# Fitting a nanobody to a helical surface of an SCP2 domain

A surface that mixes greasy and polar side chains poses a double problem. A binder must shield the hydrocarbon from water while supplying partners for any polar groups it buries. Our target, an SCP2 domain-containing protein from Bacillaceae, presents such a surface: helices bearing leucine, isoleucine and tyrosine alongside polar and charged residues.

Target sequence: MEIKEWVGQAKNLFIKKEYLQIILPIEEKIVEFNGINEKLFVRFSKKAPFIEVIDRSIPQLRVNFTKDGWESLYSGSQRLSLLLKLKDASFDGNYRLLLLIETIFQYTSVESDKKLLENC

Starting nanobody: EVQLVESGGGVVQPGGSLRLSCAASGSTFGRIFMAWYRQAPGKQRELVALILAMGLAGSADSVKGRFTISRVNAKDTVYLQMNSLRPEDTALYYCYMLKRASRTLYDYWGQGTLVTVSS

Predicted complex (target, then binder):
């Protein structure tokens, strides 16, 4: 799965779950994502379209992935914080923006919501 | 598995302050965020404030600048500091947790604590 495809899923998440927009930055922030054969610059903002791929720009955060790191993060088998500890990912820049990125991955890798539902 | 217990509600005059607490017990591993919601009579439940497991927090526009969510390190407890209270803040306030286990999201609600703002 390519990082560009994940960005599309992330954008749709914030459209579908409007309450999550509270965690998006008021002033736009740019994250550079670096995979094995992919480099993207992605804008994050409370203003629509919330999340979009843009041309090369000066980022506030760079995140780098190994192939295995990316695949485990995208599939939801590993959290970004663990990948950083294991050195299957690395970052340089704004830590608060990194926390936002981790939260988005936790949502985009979900298959189902609320298996423990009402009337419990 | 997870139980949320709110406390700190009560009756307060306009302009006053209250601090709500929510203690989480049980398995909080995989917590994504905790939040406060409120529901006034005849209205839908609305988000008031949210704090991510790693500490990033935000408040709804209706309470921005007046309410602050926080978490004490070493504790599975979140707080809502409510300042400059207004009659329209009168509501039942619920603690909420969103948790991830495997590839499934689970949510948990407390029973609520009543806040009444009146003279």
């Amino acid at each position: 799965m390519e990082i560009k495809e994940w960005v599309g899923q992330a954008k749709n998440l914030f459209i579908k779950k409007e309450y999550l927009q509270i965690i998006l930055p008021i002033e736009e922030k740019i994250v550079e994502f670096n995979g094995i054969n992919e480099k993207l610059f992605v804008r994050f903002s409370k203003k629509a379209p919330f999340i979009e791929v843009i041309d090369r720009s000066i980022p506030q955060l760079r995140v780098n992935f190994t192939k295995d790191g990316w695949e485990s993060l995208y599939s939801g088998s590993q959290r970004l914080s663990l990948l950083l500890k294991l050195k299957d990912a690395s970052f340089d820049g704004n830590y608060r923006l990194l926390l936002l990125i981790e939260t988005i991955f936790q949502y985009t890798s979900v298959e189902s919501d609320k298996k423990l539902l009402e009337n419990c | 598995e997870v139980q949320l217990v709110e406390s700190g509600g009560g009756v307060v005059q306009p302009g006053g302050s209250l601090r709500l607490s929510c203690a989480a017990s049980g398995s909080t591993f995989g917590r994504i965020f905790m939040a406060w919601y409120r529901q006034a009579p005849g209205k839908q439940r609305e988000l008031v404030a949210l704090i991510l497991a790693m500490g990033l927090a935000g408040s709804a526009d209706s309470v921005k600048g007046r309410f602050t969510i926080s978490r004490v390190n070493a504790k599975d407890t979140v707080y809502l500091q409510m300042n400059s209270l207004r009659p329209e803040d009168t509501a039942l306030y619920y603690c909420y947790m969103l948790k991830r286990a495997s590839r499934t999201l689970y949510d948990y609600w407390g029973q609520g604590t009543l806040v009444t703002v009146s003279s």

Numbering runs sequentially along each chain, without an antibody scheme. All structures here are predicted, and all verdicts on binding are computed from them, not measured.

At the start, the binder's CDR1 places Ile32 on target Gln106 and Phe33 on Tyr19. In CDR2, Leu50, Leu52 and Met54 meet target Ile22, Thr103 and Leu99, respectively. CDR3 adds hydrogen bonds and a salt bridge.

Each candidate is built from the incumbent, the best design so far, and compared with it. Mutations are always in the binder, and the partners they touch belong to the target.

## 1. Positions 33, 98 and 106

Phe33 to Trp, Leu98 to Asp and Tyr106 to Asp together score far below the incumbent. No reliable pose emerges. Phe33 and Leu98 had rested against target Tyr19 and Tyr107, so a larger ring or a buried carboxylate may fit poorly there.

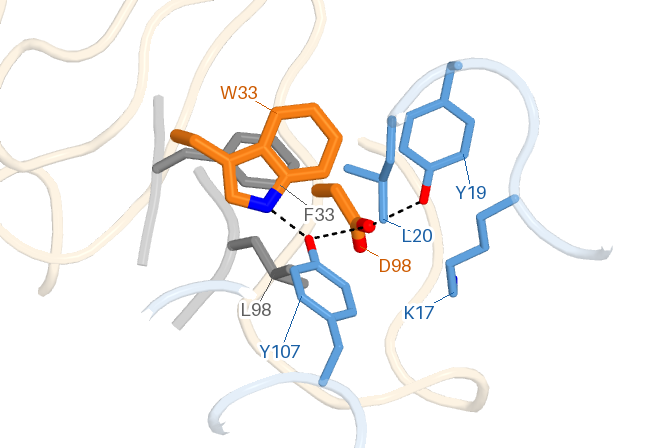
Phe33 to Trp and Leu98 to Asp near target Tyr19 and Tyr107, with old side chains gray, new ones orange and target residues blue. These views use one predicted model apiece and draw its polar contacts as dashes; only those that persist from model to model count as bonds in the text.

## 2. Positions 59, 103 and 106

Changing Ser59 to Asp, Arg103 to Phe and Tyr106 to Leu is expected to hurt. The placement becomes uncertain. Phenylalanine cannot reproduce the salt bridge from Arg103 to target Glu111, one plausible cost among three mutations.

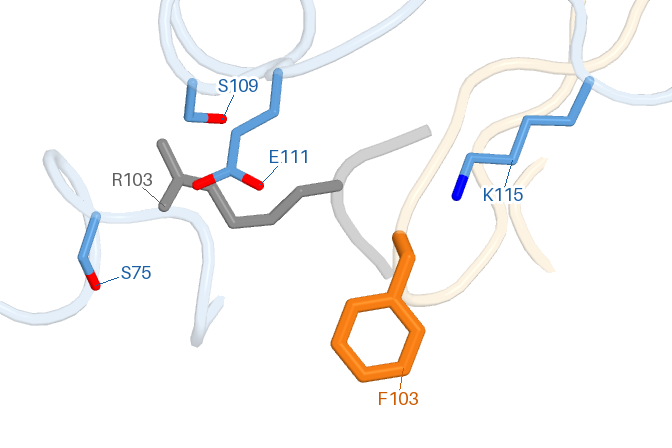
Arg103 to Phe, overlaid on the earlier pose, near target Ser75, Ser109 and Glu111.

## 3. Positions 32, 54 and 100

With Ile32 to Leu, Met54 to Asn and Arg100 to Lys, the candidate scores above the incumbent and replaces it. Where methionine only packed on target Leu99, Asn54 also hydrogen-bonds to that residue's backbone and to Glu102 and Thr103. An amide both donates and accepts, which suits this polar patch.

The pose shifts, settling binder Leu56 against target Ile23, Leu99 and Leu100. These gains apparently outweigh lighter contact at position 32 and the lost hydrogen bonds of Arg100, though no single mutation can be credited.

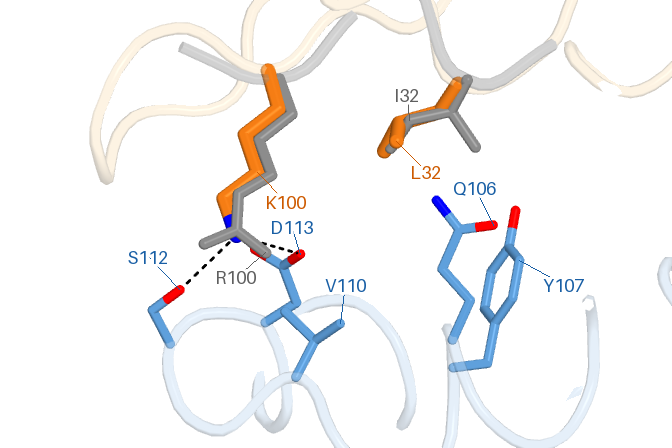
Arg100 to Lys and Ile32 to Leu near target Gln106, Tyr107 and Val110, with the old binder overlaid on the new pose.

## 4. Positions 54, 58 and 98

Asn54 to Ser, Gly58 to Ala and Leu98 to Val are expected to hurt badly. The model finds no dependable arrangement. Gly58 and Leu98 had little or no contact, so suspicion falls on serine, which may be too short to keep the hydrogen bonds of Asn54.

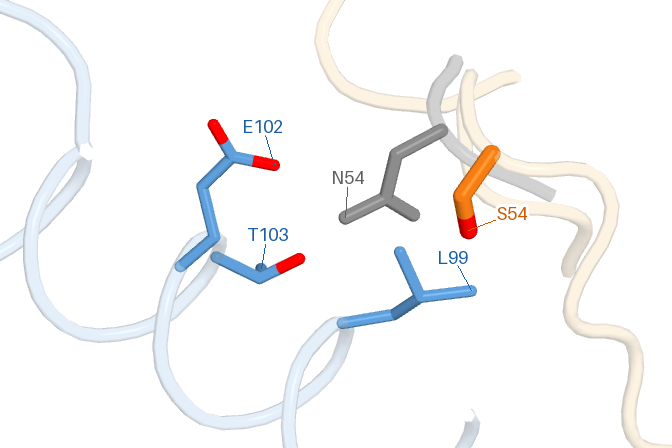
Asn54 to Ser beside target Leu99, Glu102 and Thr103.

## 5. Positions 29 and 57

Phe29 to Ser with Ala57 to Lys scores about level, and the incumbent stays. Neither residue at 29 makes steady contact. Position 57 bonds to target Arg96 through its own backbone, which lysine does just as alanine did.

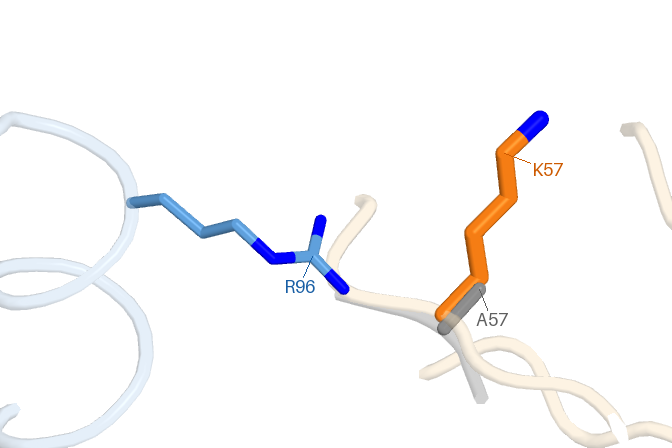
Ala57 to Lys beside target Arg96.

## 6. Positions 50 and 105

Mutating Leu50 to Tyr and Leu105 to Lys drops the candidate far below the incumbent. The leucines had packed on target Ile22 and Leu116. Tyrosine adds bulk and lysine adds charge, but without a trustworthy pose the cause stays open.

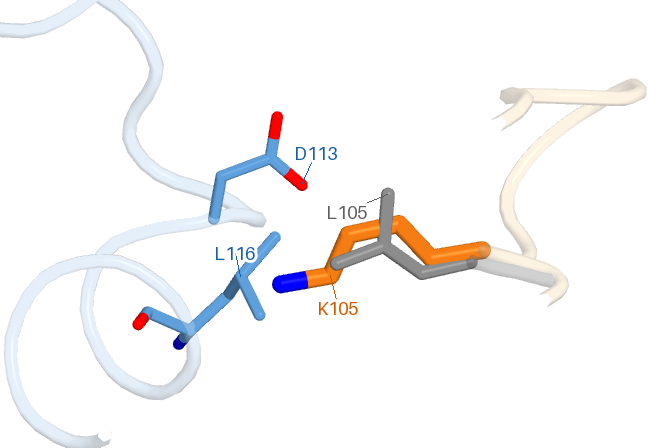
Leu105 to Lys, overlaid on the earlier pose, near target Asp113 and Leu116.

## 7. Positions 58 and 100

Gly58 to Tyr and Lys100 to Tyr are expected to make little difference, and neither is kept. Replacing glancing contacts, Tyr58 packs on target Ile22 and Ile23, while Tyr100 meets Val110 and hydrogen-bonds to Asp113. However, binder Asn54 loses its bond to Glu102, and Leu56 leaves Ile23. Gains and losses appear to cancel.

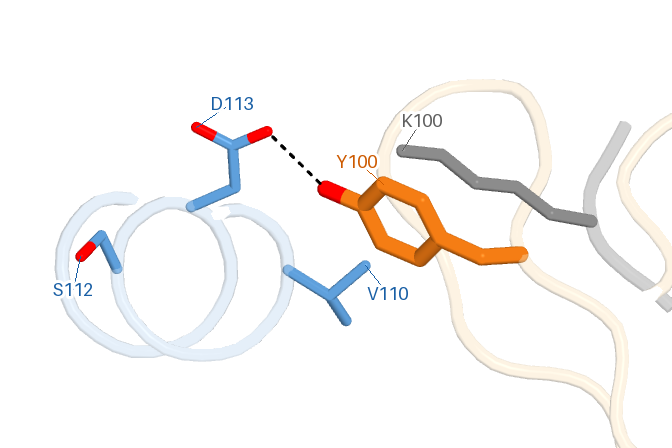
Lys100 to Tyr near target Val110, Ser112 and Asp113.

## 8. Positions 50, 58 and 59

The combination of Leu50 to Phe, Gly58 to His and Ser59 to Asn scores below the incumbent. Position 50 moves from target Ile22 to Ile23, His58 only grazes Arg96, and Asn59 finds no steady partner. As the pose shifts, binder Phe33 and Leu47 both leave Tyr19. Extra bulk may be prying this hydrophobic patch apart.

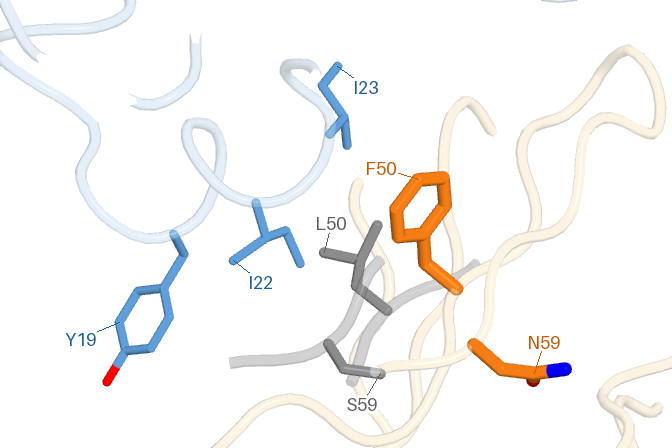
Leu50 to Phe and Ser59 to Asn near target Tyr19, Ile22 and Ile23.

## 9. Positions 56 and 105

A large penalty is expected from Leu56 to Val with Leu105 to Trp. No convincing complex is predicted. Leu56 had nestled among target Ile23, Arg96, Leu99 and Leu100, and the shorter valine may not reach them. Tryptophan could also crowd the former contact with Leu116.

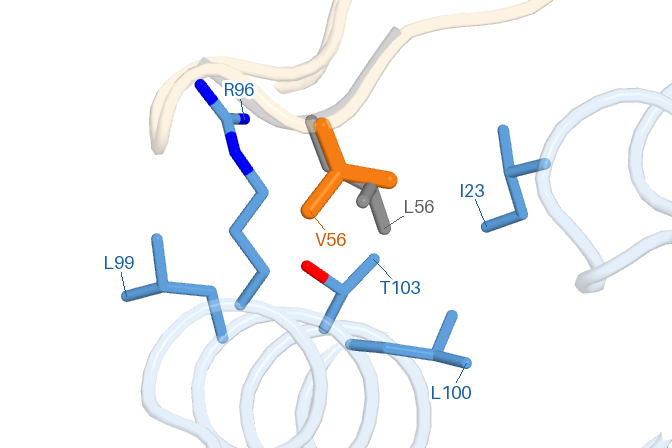
Leu56 to Val among target Ile23, Arg96, Leu99 and Leu100.

## 10. Positions 54, 58 and 59

Asn54 to Ile, Gly58 to Gln and Ser59 to Glu score far below the incumbent. The docking is unresolved. Isoleucine has no side-chain hydrogen bonds to offer target Glu102 or Thr103, and the other two mutations bring polar groups near hydrophobic Ile22. Either could be costly.

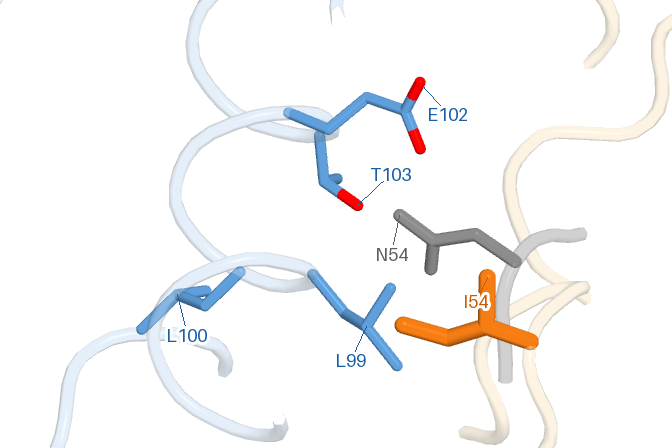
Asn54 to Ile beside target Leu99, Glu102 and Thr103.

## 11. Positions 53 and 105

Ala53 to Ser with Leu105 to Glu is expected to help, and this candidate becomes the incumbent. Neither new side chain touches the target steadily, and the packing of Leu105 on Leu116 is gone. The contacts do not explain the gain.

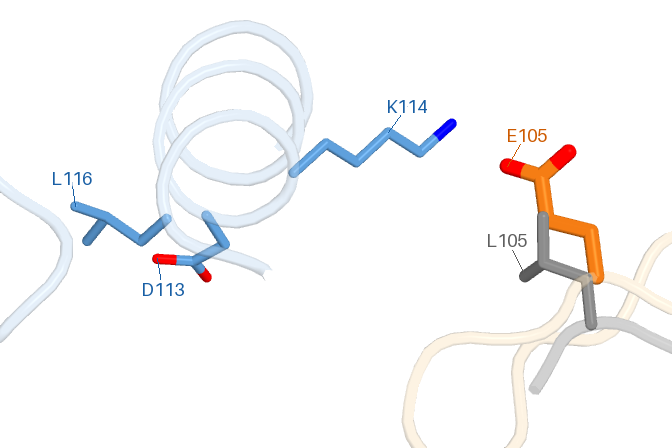
Leu105 to Glu near target Asp113, Lys114 and Leu116.

## 12. Positions 52 and 58

Leu52 to Ala and Gly58 to Ala lift the candidate far above the incumbent, so both are carried forward. Ala52 gives up target Ile23 but keeps Thr103. Ala58 packs on Ile22 and Ile23, which glycine only brushed. Binder Phe33 moves from Tyr19 onto Leu20 and Thr103, while Leu50 takes up Tyr19.

Trimming one side chain and adding a methyl at the other probably lets the surfaces nest more closely. Ala58 also appeared in candidate 4, so its company evidently matters.

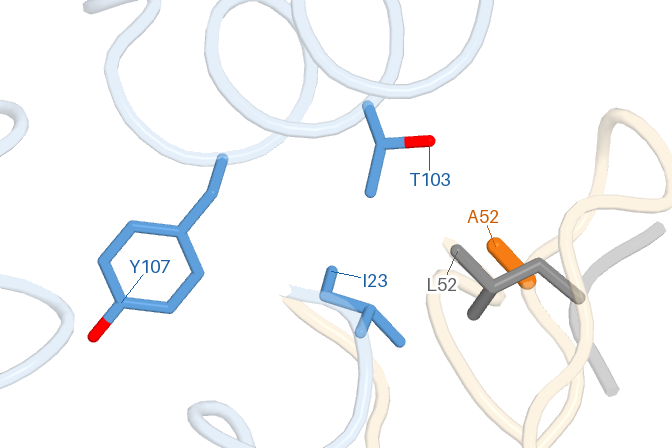
Leu52 to Ala near target Ile23, Thr103 and Tyr107.

## 13. Positions 54 and 102

Together, Asn54 to Ala and Ser102 to Arg are expected to hurt. Ala54 packs on target Glu102 but loses all the amide's hydrogen bonds, and Arg102 merely skims Glu111. Binder Phe33 slips back to Tyr19, hinting that Asn54 helps hold the surrounding packing in place.

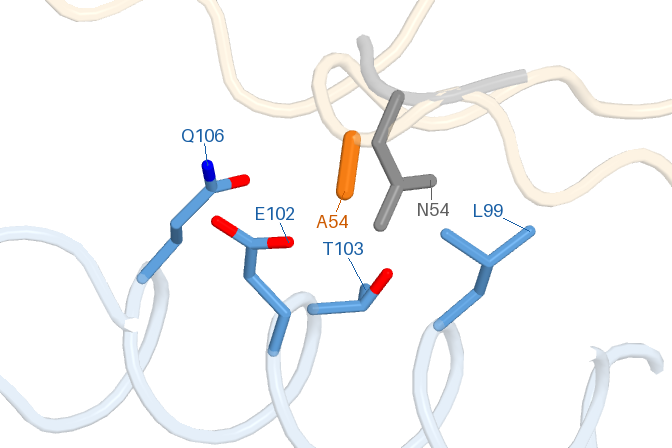
Asn54 to Ala beside target Leu99, Glu102 and Thr103.

## 14. Positions 53 and 102

Ser53 to Gln with Ser102 to Glu scores about even with the incumbent, which is retained. Ser53 hydrogen-bonds to target Gln106 in the incumbent, whereas glutamine makes only faint contact. Binder Glu102 packs on target Asp113 despite their like charges. These positions seem forgiving, perhaps because water can reach them.

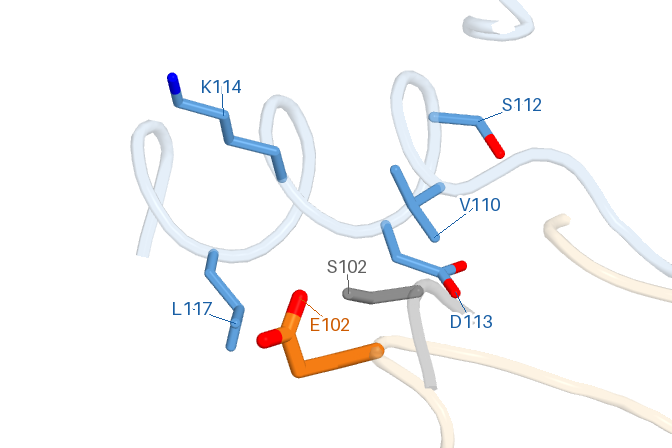
Ser102 to Glu near target Val110, Ser112 and Asp113.

## 15. Positions 33, 54 and 105

Phe33 to Met, Asn54 to Met and Glu105 to Leu are expected to hurt severely. No pose is credible. The candidate gives up the ring on target Leu20 and Thr103, the amide's hydrogen bonds, and the links that Glu105 makes to Lys17 and Tyr107 in the incumbent. Their separate costs are unknown.

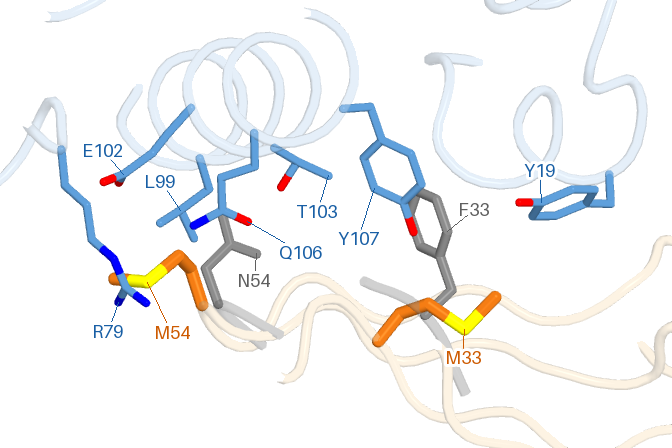
Asn54 to Met and Phe33 to Met near target Tyr19, Leu99, Glu102 and Thr103.

## 16. Positions 52 and 54

Pairing Ala52 to Leu with Asn54 to Ala scores far below the incumbent. Leu52 regains target Ile23, but Ala54 makes only light contact, binder Phe33 leaves Thr103, and Leu50 leaves Tyr19. Candidate 13 also carried Ala54 and fell less, suggesting that bulk at 52 adds its own cost.

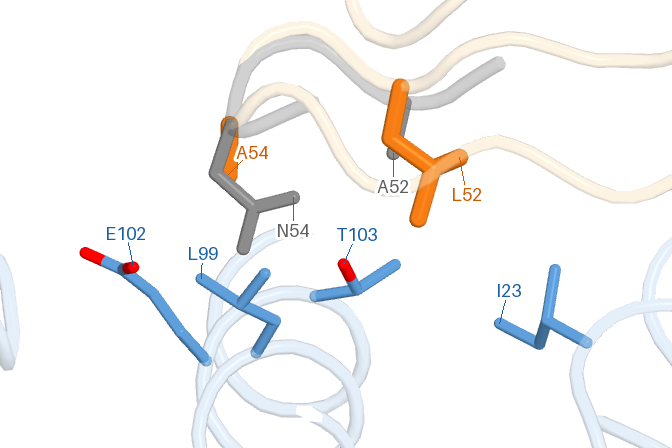
Asn54 to Ala and Ala52 to Leu near target Ile23, Leu99, Glu102 and Thr103.

## 17. Positions 50 and 56

Leu50 to Phe and Leu56 to Gly are expected to do considerable harm. The prediction settles on no firm pose. Glycine removes the side chain that lay among target Ile23, Arg96, Leu99 and Leu100, and phenylalanine may crowd Tyr19.

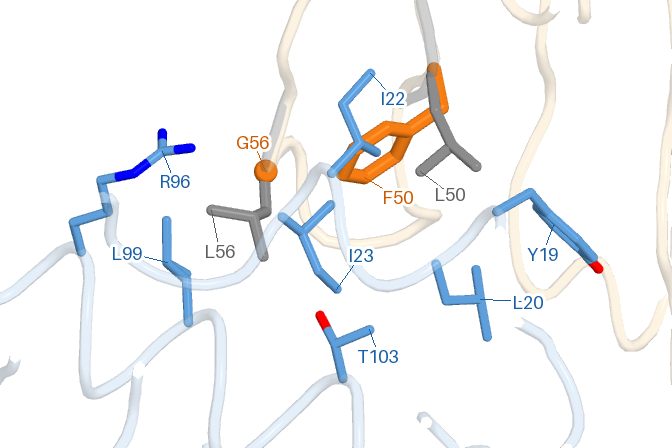
Leu50 to Phe and Leu56 to Gly, overlaid on the earlier pose, near target Tyr19, Ile23 and Leu99.

## What this target wants

The best design is candidate 12, which scores far above the start and has a confidently predicted interface. It carries Leu32, Ala52, Ser53, Asn54, Ala58, Lys100 and Glu105.

Final nanobody: EVQLVESGGGVVQPGGSLRLSCAASGSTFGRLFMAWYRQAPGKQRELVALIASNGLAASADSVKGRFTISRVNAKDTVYLQMNSLRPEDTALYYCYMLKKASRTEYDYWGQGTLVTVSS

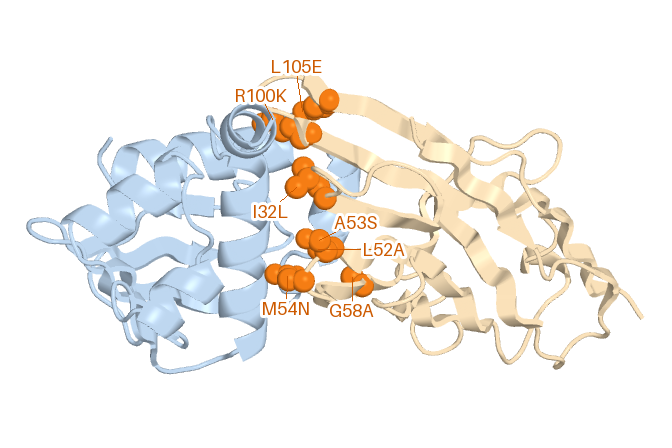
The final complex, with the target pale blue, the binder pale orange and side chains that differ from the start as orange spheres.

Because mutations came in groups, each preference is an inference. The predictions favor an interface centered on CDR2: an amide at 54 bonding to target Glu102, Thr103 and the Leu99 backbone, and a leucine at 56 against Ile23, Arg96, Leu99 and Leu100. Alanines at 52 and 58 complete the fit against Thr103, Ile22 and Ile23.

Around this center, they favor Phe33 on target Leu20 and Thr103, and Leu50 on Tyr19, which binder Leu47 and Tyr96 also contact. Binder Leu32, Lys100 and Glu105 surround target Tyr107, with the glutamate also pairing with Lys17. Positions 53, 57 and 102 appear more tolerant.

The predictions argue against aromatic rings at 50, bulk at 52, shortening Leu56, and replacing Phe33 or Asn54. Overall, they favor snug, modestly sized hydrophobic side chains around one well-partnered amide.